# Fitting a nanobody to a Halorhodospira conjugative element protein

A hydrophobic patch with a charged border poses two problems for a binder: it must cover the nonpolar surface closely, and it must accommodate polar groups that would otherwise face water. The target here, a TIGR03757 family integrating conjugative element protein from Halorhodospira, presented such a site, made of helices rich in leucine, valine and alanine and flanked by loops. The binder was a 119-residue nanobody. All structures and binding effects described here were calculated, and none was measured.

Target sequence: MMRRCLPPLLLITLAPLVAWADQRIEVFVADEKTETKARQAASSQAAIYRVDQVQQRLRALESQLPDDPDEALDQARRSLNEAEKQRLEEALRAVALAVGLGIDQVPAVVIDRAAVVYGTTDPGEARQYLREAKDVP

Starting nanobody: EVQLVESGGGLVQPGGSLRLSCAASGRTSGLDDVGWFRQAPGQEREFVALIRLKGGITDYSDSAKGRFTISRDNAKNTVYLQMNSLKPEDTGVYFCAAWGWDGGIRFYWGQGTQVTVSS

Predicted starting complex, target first:
């Protein structure tokens, strides 16, 4: 899905980190469909993050909780095995990374930690939008 | 609207300790997590620690593990970062952030508090 990207977010990223020979590409998505599009559009050099998996994992736990909220929270903690705890921690980290970069919408493409383009999963399209924004005064 | 105010920063010697506070006010009911980030001059802002408001699940960066502890006091609507065994590389501005999911990531930032670790 291509969306006309508004260039309001070029200024919220950390300039000037574009000195690398290899561009650092990070893509943030919120469902399997856009994740698949991002993987198809990106080379192996892009990191792709799902920011929706905390909610999915917590809903699975919540379906098994007792009625009392304090007991529910205690039981949720006791019910996590180590593998599920690691997956939840990874899911939480993906969201924290998006927050640290100022990403408030998805899909988003972050280039060299210097620019963010929303509404696309394709790094090539994101670069084109950035060039067009620089060429228009 | 959520407002976050950090406090507890200062100058401390290597090996010392500081306790940062993040006081939240406003419409906090939609928040899921609170986290601490830090930024030294010329560096990227980096994740330090987070706490899940429901259940208290925590996570830490590698540099924070074993030295820093994030905790909360729901009665005061405040999250703390206890920083022990401080090193010069821990120097920077520490920011509190709080976020939740509402079709996108809705987040709020504090203004930051300076931590300086120097002899």
């Amino acid at each position: 899905m291509m969306r006309r990207c508004l260039p309001p977010l070029l200024l919220i990223t950390l300039a000037p980190l574009v000195a690398w020979a290899d561009q650092r590409i990070e893509v943030f998505v919120a469902d399997e469909k856009t994740e698949t599009k991002a993987r198809q559009a990106a080379s192996s050099q892009a990191a792709i993050y799902r920011v929706d998996q905390v909610q999915q994992r917590l809903r699975a736990l919540e379906s098994q909780l007792p009625d009392d909220p304090d007991e529910a929270l205690d039981q949720a903690r006791r019910s996590l095995n180590e593998a599920e705890k690691q997956r939840l921690e990874e899911a939480l980290r993906a969201v924290a990374l998006a927050v640290g970069l100022g990403i408030d919408q998805v899909p988003a493409v972050v280039i060299d930690r210097a620019a963010v383009v929303y509404g696309t999963t394709d790094p090539g399209e994101a670069r084109q939008y950035l060039r067009e924004a620089k060429d228009v005064p | 609207e959520v407002q976050l105010v950090e406090s507890g920063g200062g100058l401390v010697q290597p090996g010392g300790s500081l306790r940062l506070s993040c006081a939240a006010s406003g419409r906090t009911s939609g928040l899921d997590d609170v986290g601490w980030f830090r930024q030294a001059p010329g560096q990227e802002r980096e994740f330090v620690a987070l706490i899940r408001l429901k259940g208290g699940i925590t996570d830490y960066s590698d540099s924070a593990k074993g030295r820093f502890t994030i905790s909360r006091d729901n009665a005061k609507n405040t999250v703390y970062l206890q920083m022990n065994s401080l090193k010069p590389e821990d120097t920077g501005v520490y920011f509190c952030a709080a976020w939740g999911w509402d079709g996108g990531i809705r987040f709020y930032w504090g203004q930051g508090t300076q931590v300086t670790v120097s002899s």

Residues are numbered sequentially along each chain, without an antibody numbering scheme. At the start, binder F37, F47, L50, W99 and W109 covered the target helix bearing L92, V95, A96, V99 and G100. At the border, binder E44 formed salt bridges with target R24 and R113, and binder D59 with target R93. Each design was made from, and compared with, the best one so far, called the parent.

## Design 1: G55->L

The mutation G55->L gave a predicted gain. Glycine at this CDR2 position had made no lasting contact, whereas leucine reached lightly toward target L58, L73 and A76. Covering a little more nonpolar surface probably outweighed the contacts lost between binder D59 and target E89 and between binder W101 and target A30. This design became the parent.

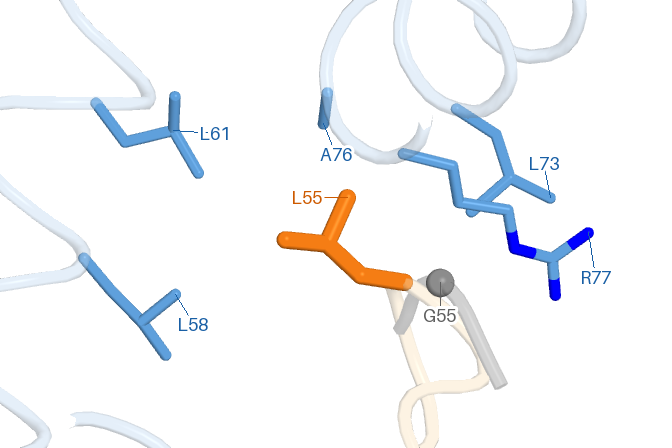
G55->L is shown near target L58, L73 and A76, with the old side chain gray, the new one orange and target residues blue. Each close-up shows one of several predicted models, with close polar atoms joined by dashes; a bond that most other predictions lack is treated as absent in the text.

## Design 2: I57->N

I57->N was predicted to diminish binding sharply. The CDR2 isoleucine had only grazed target L88 and L92; asparagine left both and brushed target L73. Binder W101 also lost its hydrogen bond to target Q55. An amide may be costly to shield from water among leucines, although such light contacts hardly explained the size of the loss. The parent was kept.

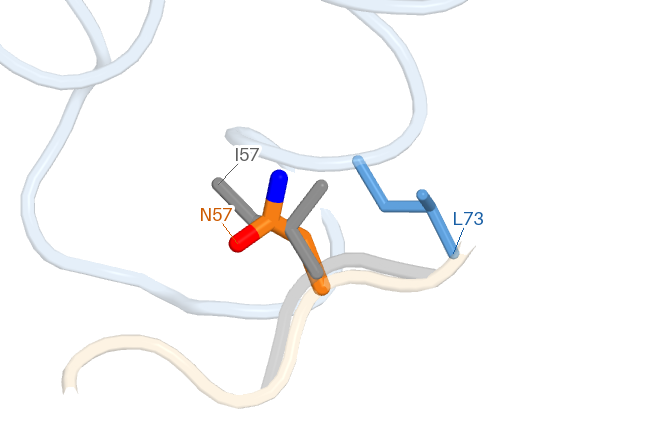
I57->N is shown near target L73, with the old binder superimposed on the new pose.

## Design 3: W99->F + F107->L

The calculation strongly disfavored W99->F + F107->L. Both mutations shrank CDR3 side chains. Binder F99 kept target V95 and V99 but no longer reached A96, while binder L107 kept target V99 and gave up the G102, I103 and D104 loop. Binder E44 also lost its salt bridge to target R24. Thinner coverage was a plausible cause, but neither mutation could be blamed individually, and both were dropped.

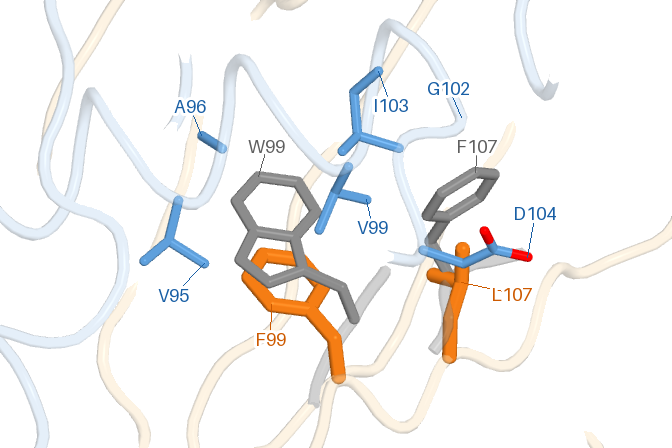
W99->F + F107->L is shown with target V95, A96, V99 and G102 to D104.

## Design 4: K54->L + T58->S + I105->V

A large predicted loss followed K54->L + T58->S + I105->V. In CDR2, leucine lay against target E62 without the lysine's complementary charge, and position 58 made no persistent contact in either form. In CDR3, isoleucine had rested on target V51 and V95, whereas the shorter valine only skimmed target V99, I103 and D104. Either the lost charge or the looser fit could have mattered. The parent stood.

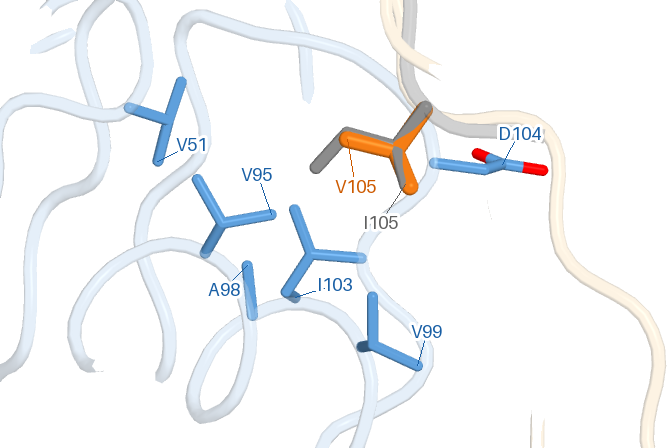
I105->V is shown among target V51, V95, V99, I103 and D104.

## Design 5: L50->F + L55->K + F107->S

Together, L50->F + L55->K + F107->S were predicted to be harmless, with no clear gain. The nanobody settled into a different position. Binder F50 added target A96 to its contact with L92, and binder K55 formed a salt bridge with target D67 and a hydrogen bond to the backbone of L65. Binder S107 retained only a faint contact with target V99. Gains in CDR2 may have offset losses in CDR3, and the parent was retained.

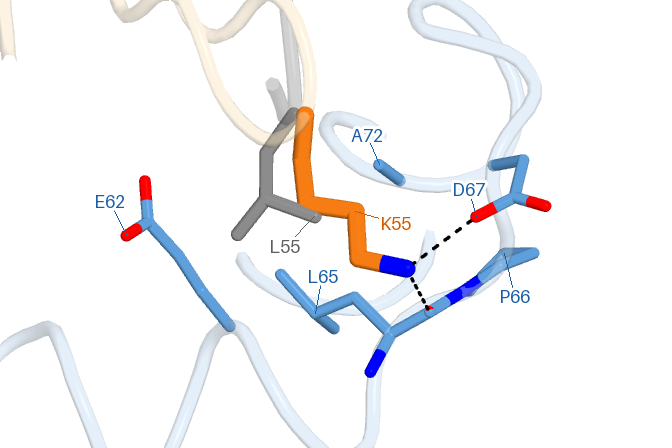
L55->K is shown with target E62, L65, P66 and D67, the old binder overlaid on the new pose.

## Design 6: R52->K + F107->L

R52->K + F107->L was predicted to destabilize the complex. Lysine preserved the CDR2 charge and touched target V54 as well as L58, while binder L107 again held target V99 but missed the adjoining loop. Binder E44 lost its bridge to target R24, and binder K65 came near the similarly charged target R93. These changes at the border may have contributed. Neither mutation was carried forward.

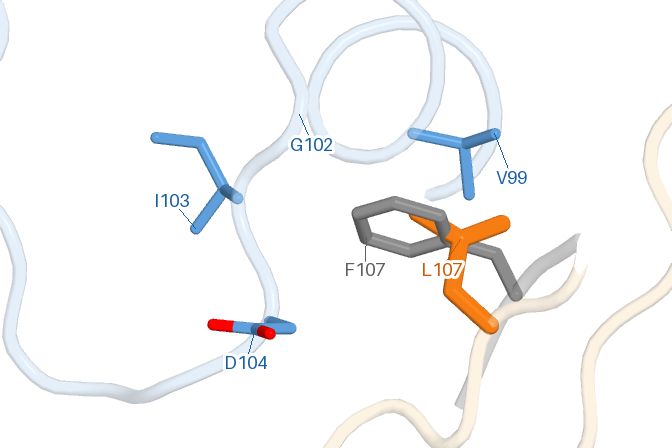
F107->L is shown beside target V99, G102, I103 and D104.

## Design 7: L50->V + W101->F

With L50->V + W101->F, predicted binding was essentially unchanged. Binder V50 contacted target A96 in addition to L92. In CDR3, phenylalanine could not make the tryptophan's hydrogen bond to target Q55, and it traded target V51 and D52 for V54 and V95. Binder D32 gained a salt bridge with target R59. One set of contacts apparently substituted for another, and the parent stayed.

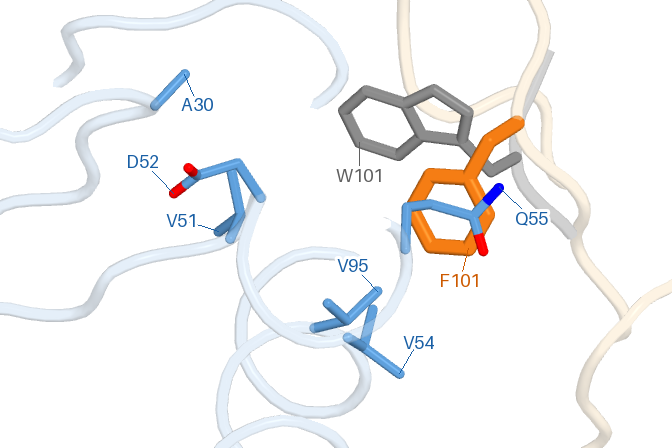
W101->F is shown with target V51, D52, V54, Q55 and V95.

## Design 8: L55->K

On its own, L55->K was strongly disfavored by the calculation. Lysine left the leucine's nonpolar neighbors for target E62, without the salt bridge to target D67 seen in design 5. The nanobody moved, separating binder F37 from target G100 and breaking the bridge between binder E44 and target R24. New polar contacts from binder D32 evidently did not compensate. The effect of this lysine thus seemed to depend on the accompanying mutations, and leucine was kept.

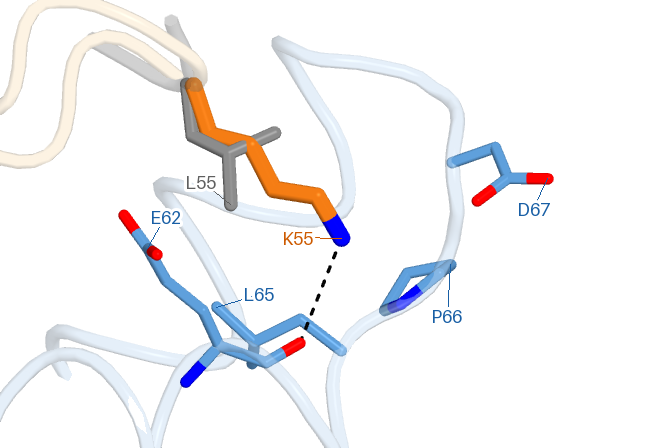
L55->K is shown near target E62, L65, P66 and D67, with the old binder superimposed on the new pose.

## Design 9: R52->Y + F107->H

R52->Y + F107->H was predicted to boost binding. Arginine had contacted target L58, whereas the tyrosine ring spanned both L58 and L92. Histidine stayed against target V99, G102 and D104 and added a hydrogen bond to the backbone of I103. Binder I105 also made a backbone hydrogen bond with target D104. Each ring seemed suited to its surroundings, one joining two leucines and the other meeting a polar loop. The pair was carried into the new parent.

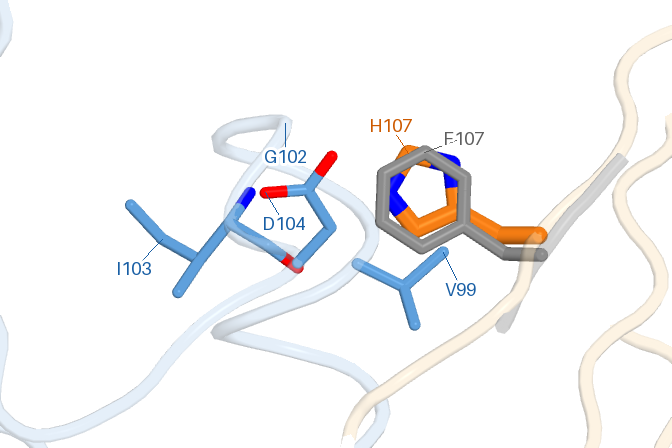
F107->H is shown against target V99, G102, I103 and D104.

## Design 10: D33->N + L55->W

The calculation was indifferent to D33->N + L55->W. In CDR1, asparagine grazed target L92 just as aspartate had. Tryptophan made fuller contact than leucine, lying against target L58, E62, L65 and A76, and binder K54 gained a salt bridge with E62. However, binder W99 lost touch with target V95. The extra bulk appeared to fit without net benefit, so the parent was unchanged.

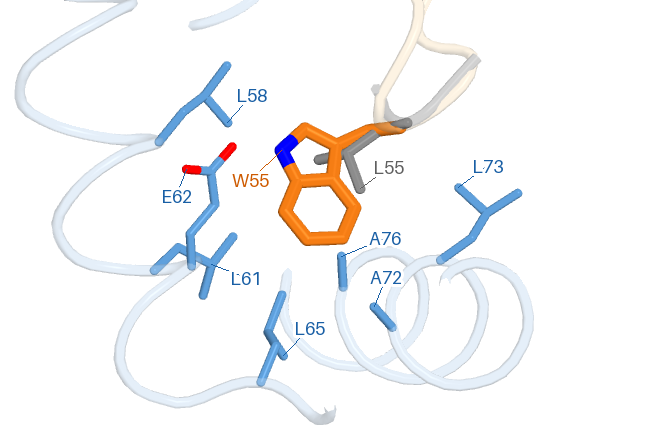
L55->W is shown among target L58, E62, L65 and A76.

## Design 11: H107->S

H107->S was predicted to be harmless. Serine gave up the hydrogen bond to target I103 and the other loop contacts, remaining only marginally in reach of target V99. Binder I105 also drew away from target V51 and V95. The contacts did not explain this tolerance, but it suggested that the histidine was dispensable and that tyrosine may have mattered more in design 9. With no gain, H107 remained.

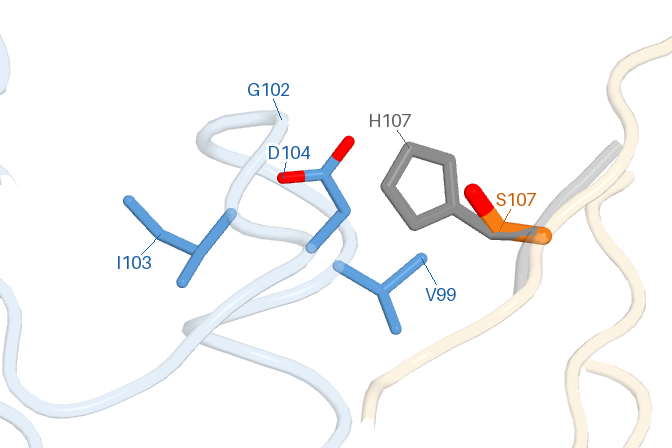
H107->S is shown beside target V99, G102, I103 and D104.

## Design 12: D33->S + I57->R + H107->F

D33->S + I57->R + H107->F produced a large predicted loss. The nanobody could not be placed reliably, so no new contacts could be interpreted. In the parent, binder D33 had grazed target L92, I57 had rested on target L88, and H107 had met the loop. Since earlier parents had carried F107 and design 2 had also replaced I57 with a polar residue, the arginine was a reasonable but unproven suspect. All three mutations were discarded.

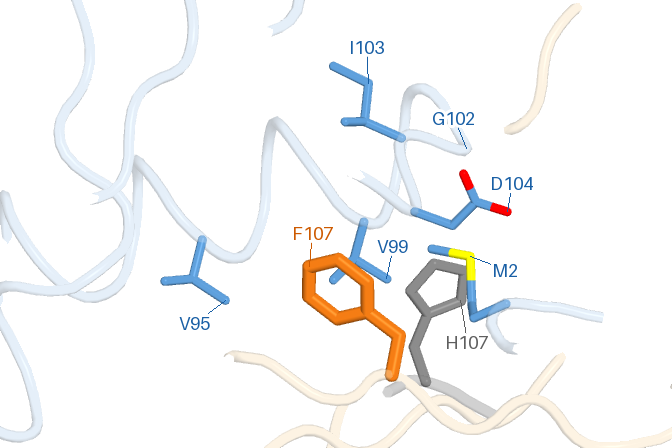
H107->F is shown with target V95, V99 and G102 to D104.

## Design 13: D102->R

The charge reversal D102->R was neutral in the calculation. Neither side chain made sustained contact with the target, and binder I105 lost its contact with target V95 at no apparent cost. This CDR3 position probably faced water, which accommodates either charge. The parent was retained.

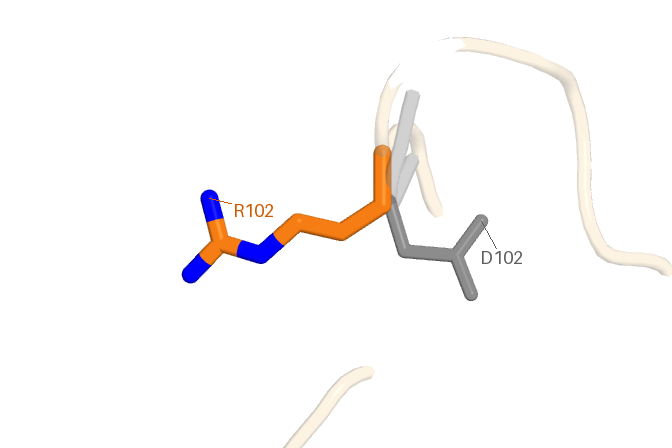
D102->R is shown with no target residue near enough to be drawn.

## Design 14: L50->I + Y52->R + L55->D

L50->I + Y52->R + L55->D was predicted to be harmful. Binder I50 kept target L92, and binder R52 contacted target V54, L58 and L92. Binder D55 only brushed target L58, losing the leucine's light contacts with L61, L73 and A76. Placing two charged groups beside nonpolar surface probably carried a cost, though their shares could not be separated. The design was set aside.

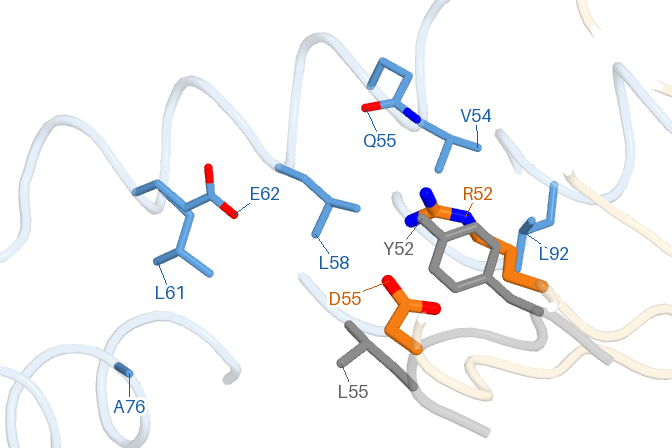
Y52->R + L55->D is shown with target V54, L58, L61, A76 and L92.

## Design 15: D33->I + L55->R

D33->I + L55->R was predicted to destabilize the complex severely. Isoleucine reached target L58 and L92 only lightly, and arginine made glancing contacts with target E62, L65 and A72 without a salt bridge. The nanobody shifted, and binder F47, W101 and I105 lost target R93, V51 and V95, respectively. The resemblance to design 8 pointed to the positive charge at position 55, although it was not isolated here. The parent stood.

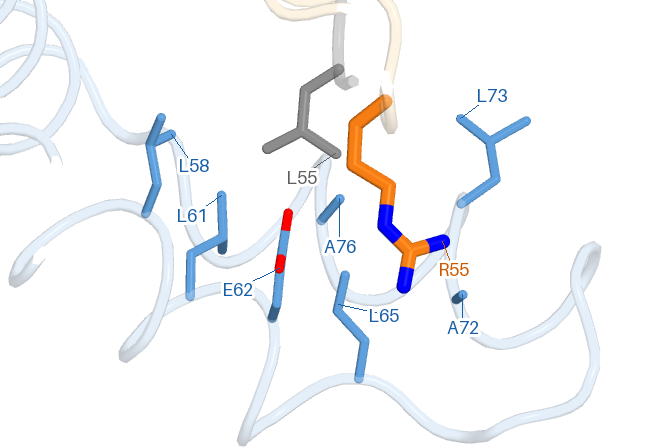
L55->R is shown near target L58, E62, L65 and A72.

## Design 16: D33->F + W101->L + D102->R

The calculation favored D33->F + W101->L + D102->R. Where aspartate had scarcely reached target L92, phenylalanine lay against both L58 and L92. Binder L101 kept target Q55 and exchanged V51 for V54, while binder R102 only brushed Q55. Binder K54 gained a salt bridge with target E62. As D102->R had been neutral alone, the new ring between the leucines was an attractive explanation, though L101 may have shared the credit. All three mutations were kept.

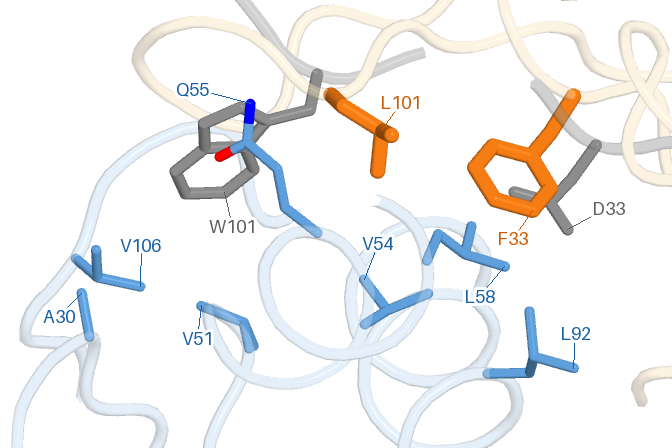
D33->F + W101->L is shown with target V51, V54, Q55, L58 and L92.

## The resulting nanobody

Design 16 was the best overall, with a confidently modelled interface and a large predicted gain over the start. It carried D33->F + R52->Y + G55->L + W101->L + D102->R + F107->H.

Final nanobody: EVQLVESGGGLVQPGGSLRLSCAASGRTSGLDFVGWFRQAPGQEREFVALIYLKLGITDYSDSAKGRFTISRDNAKNTVYLQMNSLKPEDTGVYFCAAWGLRGGIRHYWGQGTQVTVSS

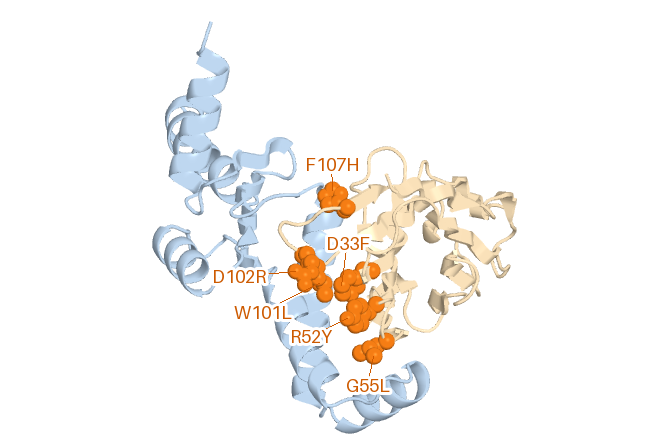
The whole final complex is shown with the target pale blue, the binder pale orange and side chains that differ from the start as orange spheres.

## What this target wants from a binder

The predictions favored broad nonpolar coverage of the target helices. Binder F37, F47, W99 and W109 covered the stretch from target V95 to G100, and binder L50 met target L92. Aromatic rings at binder positions 33 and 52, near target L58 and L92, featured in favored designs, though neither was tested alone. The one isolated gain came from leucine at binder position 55, where tryptophan also appeared acceptable.

At the border, the favored model paired binder E44 with target R24 and R113, binder D59 with target R93, and binder K54 with target E62, to which binder Y52 also hydrogen-bonded. Binder position 101 accepted smaller hydrophobic residues in combination, position 102 took either charge, and position 107 tolerated histidine or serine.

The predictions argued against polar replacements for binder I57, even though its contacts were modest, and against a charge at binder position 55, which was tolerated only once, alongside other mutations. Designs that shrank binder W99 or I105, or put leucine at position 107, were also disfavored, but those mutations always came with others and warrant a more tentative caution.